The target was a bacterial CdiA-CT RNase A domain-containing protein from Enterobacterales.

Target sequence: MKIWGHAIRGHVGKINAQLLARFEADPKIRASSTFTDMKTADWAIGNGVAANQDKISAFMAGSDTRIILNYESSTNIGRVIYKGQTKSIDSNKVVIVIDKDPLMPNGYRIQTAYPR

Starting minibinder: QNEASLTPAERRQARRYIDEYDLPYDELKMVLEGMSYSPAMKSLLLRLILEQMAAEDARIARRRRRRRQ

Backbone model:
Amino acid sequence: MKIWGHAIRGHVGKINAQLLARFEADPKIRASSTFTDMKTADWAIGNGVAANQDKISAFMAGSDTRIILNYESSTNIGRVIYKGQTKSIDSNKVVIVIDKDPLMPNGYRIQTAYPR
Amino acid sequence: QNEASLTPAERRQARRYIDEYDLPYDELKMVLEGMSYSPAMKSLLLRLILEQMAAEDARIARRRRRRRQ
């Protein structure tokens, strides 16, 4: 498991009932999503970081301490249920939130990630 | 915060951010904690997202009414 496994565990390997339950627990969310499994999440996040190196470099040089990255995979990596719907749809889009973290070798960590 | 103090350029920047990221309220609020935007800019961004969510809720309600008819 990659070092971000704990940060994203709520978005990995969930079934539709679990995804739907999140809307009851938090009525302000507009989507509930899951990576297919941890292996897929690790692959998607790794590729997403690689694809966004220019944005990460600019982020590290600037004054913001948190940014959001988008990555569109060539294959589906998870499923999303949008508020008002009961069926999931496949997704190939990944959201990655990173924080500056001077304790990390590269100076940042994955705060959270999920399909969209 | 007083959104009236924002310049037209700042308002265009806010709209561009919303269009690019399209974050739900809870996620936008989380990300803004780490951003260097002014309080007025953050307030505008959160209001714009709430307006989009309200519009989305209205569309969902119309769909449910059509199904029951």

All structures and effects on binding here are computed estimates, untested by experiment.

For the Y17->F mutant, in the binder's first helix, the interface was predicted to bind worse. Neither it nor the starting design settled into a reliable pose, so the cost of removing the hydroxyl could not be traced to a contact.

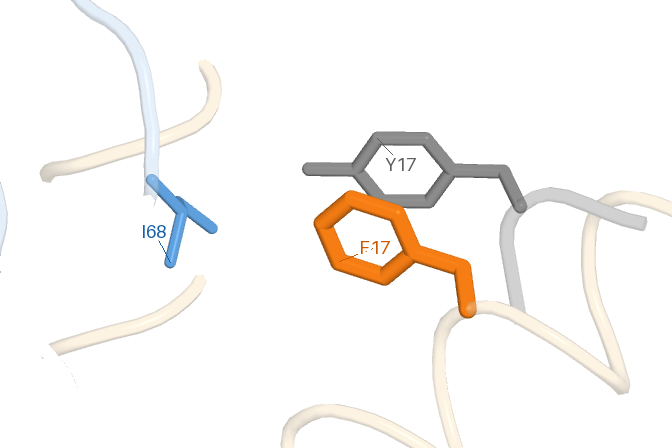
Y17->F near target I68, with the old side chain in gray, the new one in orange and target residues in blue. The close-ups each come from a single predicted structure, whose polar contacts are dashed; only those that persist from model to model count as bonds in the text.

Predicted binding by the Y21->F mutant trailed that of the running best, still the starting design. This removed a hydroxyl from the loop after the first helix, again with no dependable pose to interpret.

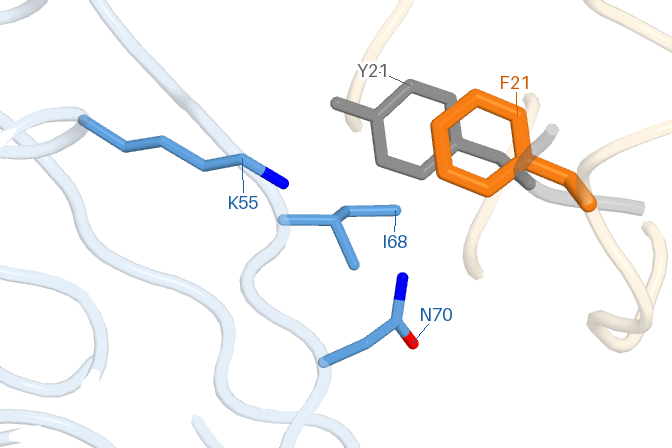
Y21->F with target K55, I68 and N70.

Against the running best, the mutant combining Y21->F, M30->R, M35->R and R64->G lost on predicted affinity. It exchanged methionines in the second helix and the following loop for positive charges, but its placement remained uncertain and no single substitution could be blamed.

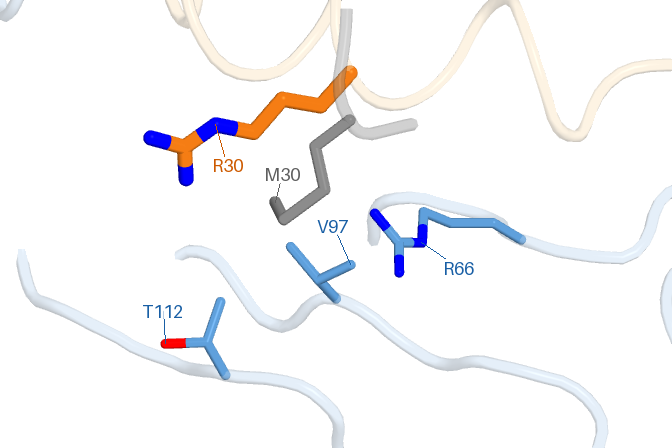
Binder M30->R with target R66, V97 and T112.

With M30->F alone, the interface was expected to bind worse. An aromatic ring in the second helix was not enough to establish a convincing pose.

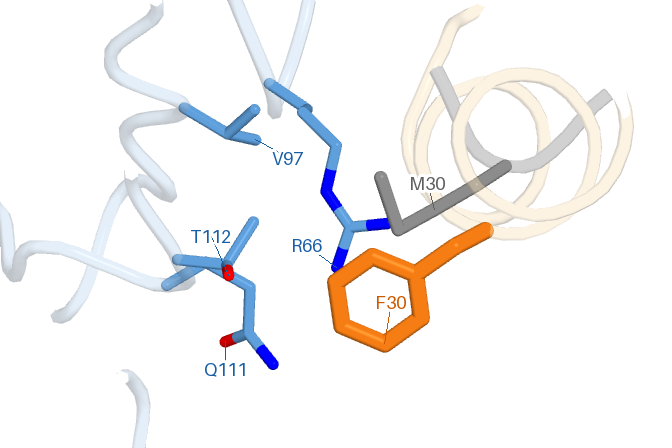
M30->F with target R66, V97, Q111 and T112.

Modeled binding by the D22->N, E27->R, R64->E mutant fell behind that of the running best. Rearranging these charges left the binding mode unresolved, so contacts offered no explanation.

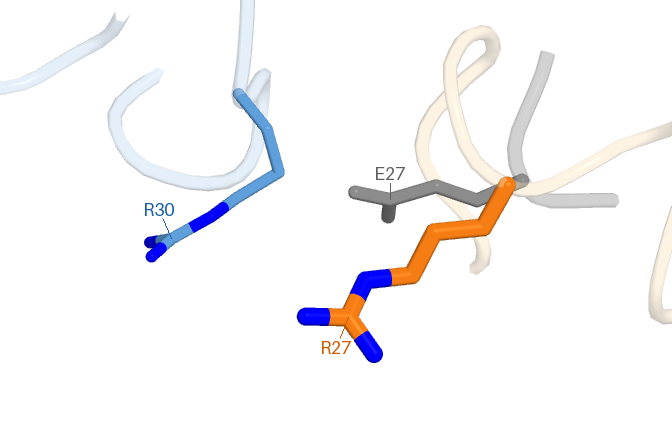
E27->R near target R30, with the old binder laid onto the new pose.

The D22->Y, M30->F, M53->E mutant won on predicted affinity and became the running best. A defined pose now appeared. Binder F30 lay against target R66 and Q111, with its backbone hydrogen-bonded to R66. In the third helix, E53 rested against target R30 and hydrogen-bonded to it through its own backbone, while loop residue Y22 grazed target Y82 and R116. Since M30->F had lost on its own, the gain apparently needed one or both of the other substitutions.

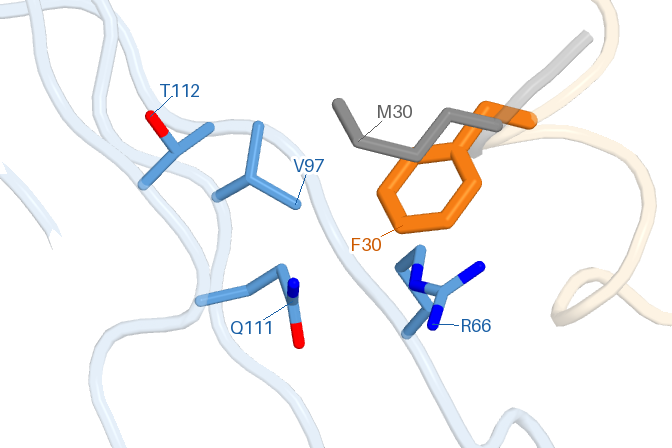
M30->F with target R66, V97, Q111 and T112.

For the F30->M, V31->I, D57->E mutant, the interface was predicted to bind far worse, and the pose became unreliable. Previously, binder F30 had met target R66 and Q111, V31 had touched target I68, and D57 had formed salt bridges with target R30 and K83. Losing the ring or lengthening the acid might have upset that fit, but the effects were not separated.

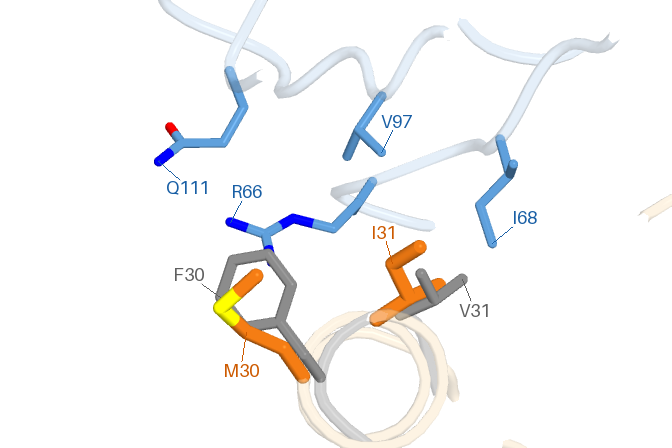
V31->I and F30->M with target R66, I68, V97 and Q111.

Computed binding by the Y21->S, Y22->R, E27->F mutant fell far below that of the running best, with no clear pose remaining. Serine lacked the ring that Y21 had laid against target I68 and N70, and phenylalanine could not reproduce E27's hydrogen bond to target Y114. R22 also put a positive charge where tyrosine had brushed target R116. Any of these could have contributed.

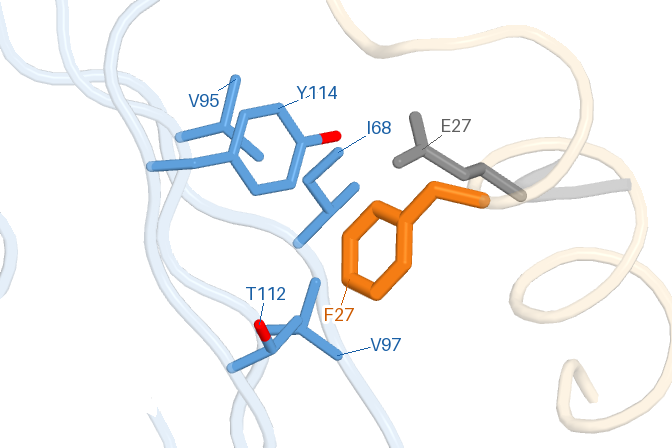
E27->F with target I68, V95, V97, T112 and Y114, the mutant laid onto the earlier design's pose.

Y21->F, now tried on the running best with its defined pose, lost on predicted affinity. The ring kept its contacts with target I68 and N70 and also reached L69, so the contacts did not explain the loss.

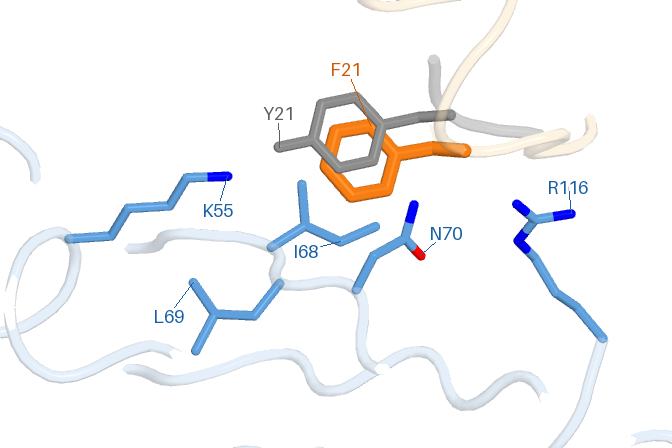
Y21->F with target K55, I68, L69, N70 and R116.

With M35->Q, the interface was predicted to bind better, and this mutant became the running best. The methionine, in the loop after the second helix, had only skimmed target D64 and R66. Glutamine sat against D64 and hydrogen-bonded to the backbone of R66. An amide probably suited this polar edge because it could pair with an exposed backbone group.

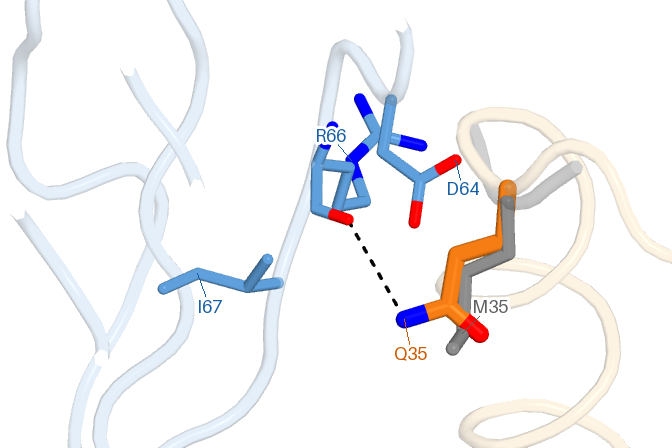
M35->Q with target D64, R66 and I67.

Expected binding by the E20->F mutant trailed that of the running best. The glutamate, in the first helix, had formed a salt bridge with target K55. Phenylalanine kept the backbone hydrogen bond to target N70 and leaned on that residue. The backbone at binder positions 20 and 21 also gained hydrogen bonds to target R116, although Y22 lost its packing there. The new contacts seemingly did not repay the lost charge pair.

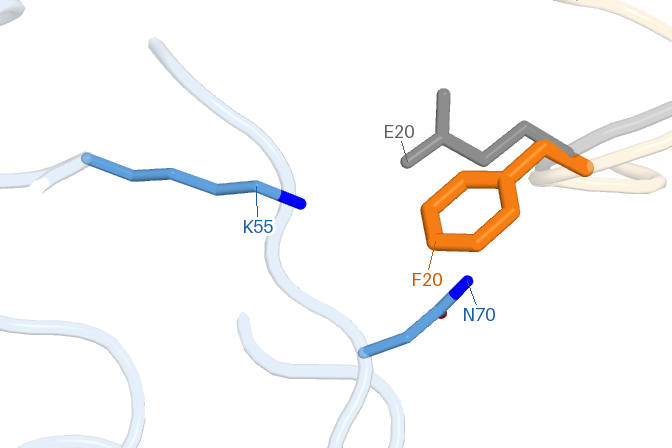
E20->F with target K55 and N70.

Against the running best, the E27->N, F30->W, S36->G, E53->R mutant lost heavily on predicted affinity and had no trustworthy pose. It shortened the residue bonded to target Y114, enlarged the ring beside target R66, and removed the loop serine's hydroxyl, which had bonded to target D64. It also placed an arginine where E53 had met target R30, a plausible source of repulsion, though none of these effects was isolated.

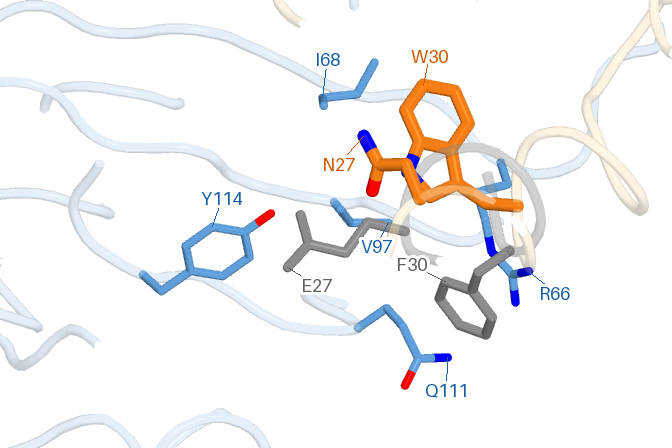
F30->W and E27->N with target R66, I68, V97, Q111 and Y114, the mutant laid onto the earlier design's pose.

For the Q35->I, E53->V, A61->R mutant, the modeled interface bound far worse and the pose was again uncertain. Isoleucine could not make Q35's hydrogen bond to the target R66 backbone, and valine removed a negative charge beside target R30. Binder A61 had made no consistent contact, so the other two substitutions were the likelier culprits.

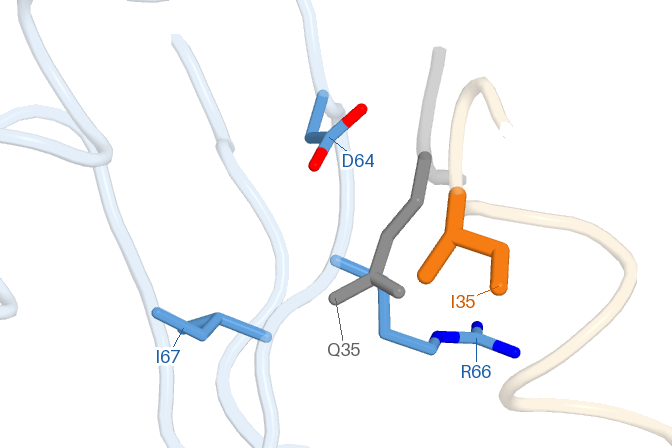
Q35->I with target D64, R66 and I67.

Predicted binding by the P24->D mutant surpassed that of the running best, and it was carried forward. Both proline and aspartate, in the loop before the second helix, lay against target R30. The differences appeared nearby: binder Y21 gained a hydrogen bond to the target I68 backbone and contact with L69, and Y22 reached target R30. Meanwhile, binder E27 and Q35 lost their hydrogen bonds to target Y114 and R66. A more flexible loop, or an acid near arginine, may have helped, although D24 formed no salt bridge.

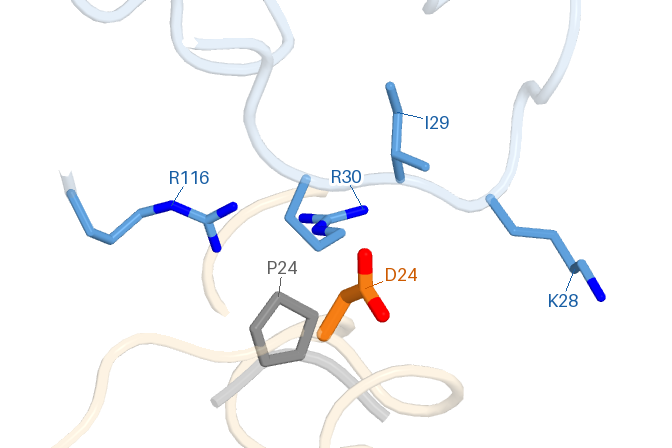
P24->D with target K28, I29, R30 and R116.

The F30->M, Q35->I, E53->V mutant lost to the running best on computed affinity by a wide margin, though it kept a pose. Binder M30 still contacted target R66 but traded Q111 for V97, and I35 only grazed target D64, where glutamine had made firmer contact. V53 stayed against target R30 without the backbone hydrogen bond, and binder D57 lost its salt bridge to that arginine. Gains at binder L23, D24 and E27 did not compensate, suggesting that the ring, the polar groups or both mattered more.

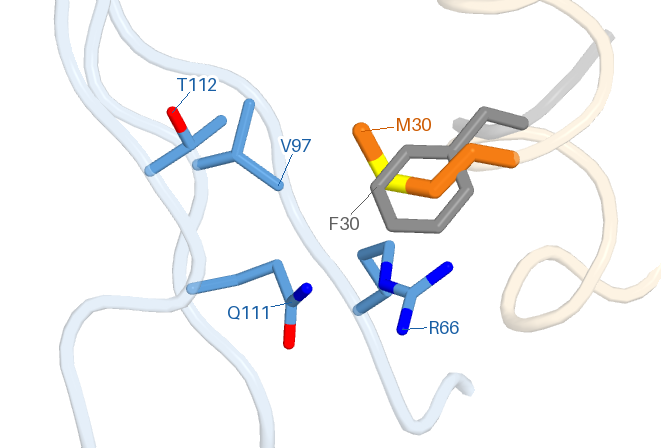
F30->M with target R66, V97, Q111 and T112.

With R64->G, the interface was predicted to bind about the same, and the substitution was not kept. This third-helix arginine had only brushed target G84, and glycine made no lasting contact, consistent with a peripheral position.

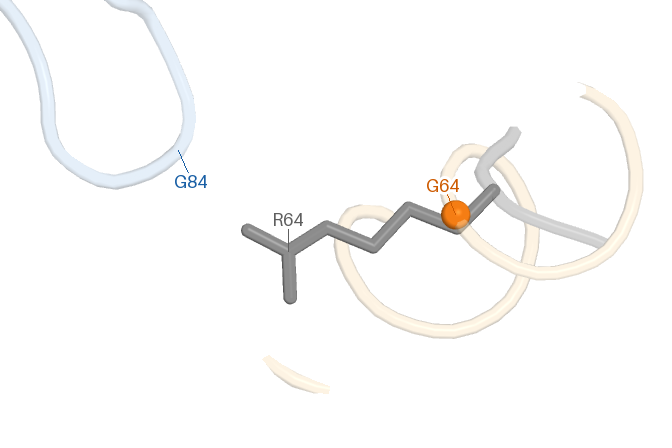
R64->G with target G84.

Modeled binding by the T7->S, Y17->F, Y21->F, V31->I mutant surpassed that of the running best, which it replaced. Binder position 7 remained without steady target contact. F17 rested against target I68, which tyrosine had only grazed, and I31 extended valine's I68 contact to target R66 and V97. F21 gave up the hydrogen bond to the I68 backbone but stayed against I68, L69 and N70. Binder Q35 regained its bond to the R66 backbone while losing its packing against D64.

Fuller hydrophobic coverage of target I68 was a plausible reason, but no substitution could take sole credit. Y17->F and Y21->F had each lost alone in earlier backgrounds, and V31->I had been part of a losing combination.

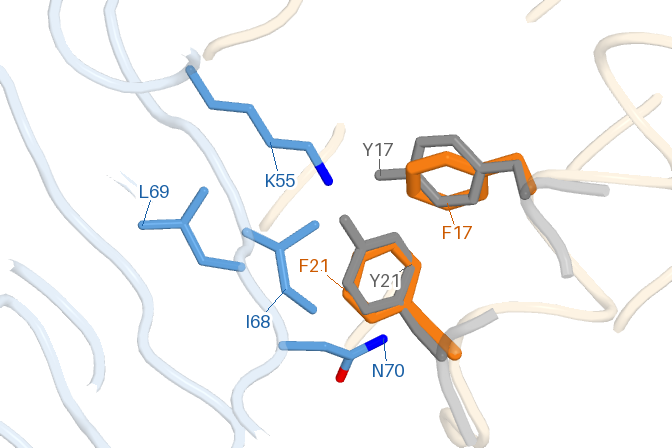
Y21->F and Y17->F with target K55, I68, L69 and N70.

That mutant was the best overall, with a confidently modeled interface and far better predicted binding than the start. It carried T7->S, Y17->F, Y21->F, D22->Y, P24->D, M30->F, V31->I, M35->Q and M53->E.

Final sequence: QNEASLSPAERRQARRFIDEFYLDYDELKFILEGQSYSPAMKSLLLRLILEQEAAEDARIARRRRRRRQ

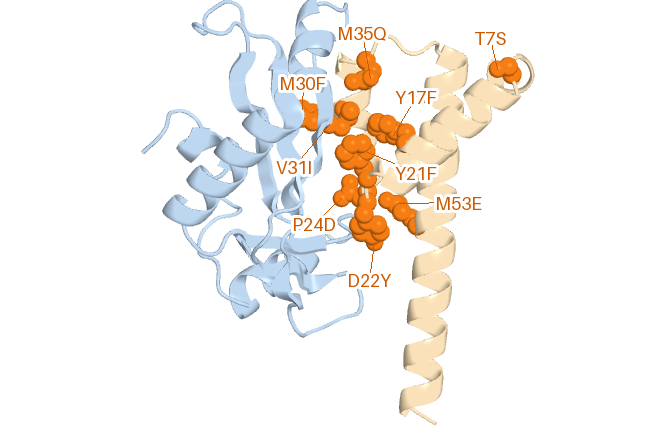
The whole final complex, with the target in pale blue, the binder in pale orange and side chains that differ from the start as orange spheres.

For this target, the predictions favored a hydrophobic cluster around the strand residue I68, supplied by binder F17, F21, L23 and I31. Aromatic rings flanked it, with F30 against target R66 and Q111, and Y22 against target R30, Y82 and R116. Acids met the surrounding positive charges: binder E20 paired with target K55, D26 with K28, E27 with R116, E33 with R66, E56 with R30, and D57 with both R30 and K83. Binder D24 and E53 also lay against target R30. Along target D64 to R66, the models favored hydrogen bonding from the G34 backbone and the polar Q35 and S36.

The predictions argued against trading the acid at binder position 20 for an aromatic ring. With less certainty, since these changes came in groups, they also disfavored shrinking the ring at 21, replacing F30, putting isoleucine at 35, and removing or reversing the charge at 27 or 53.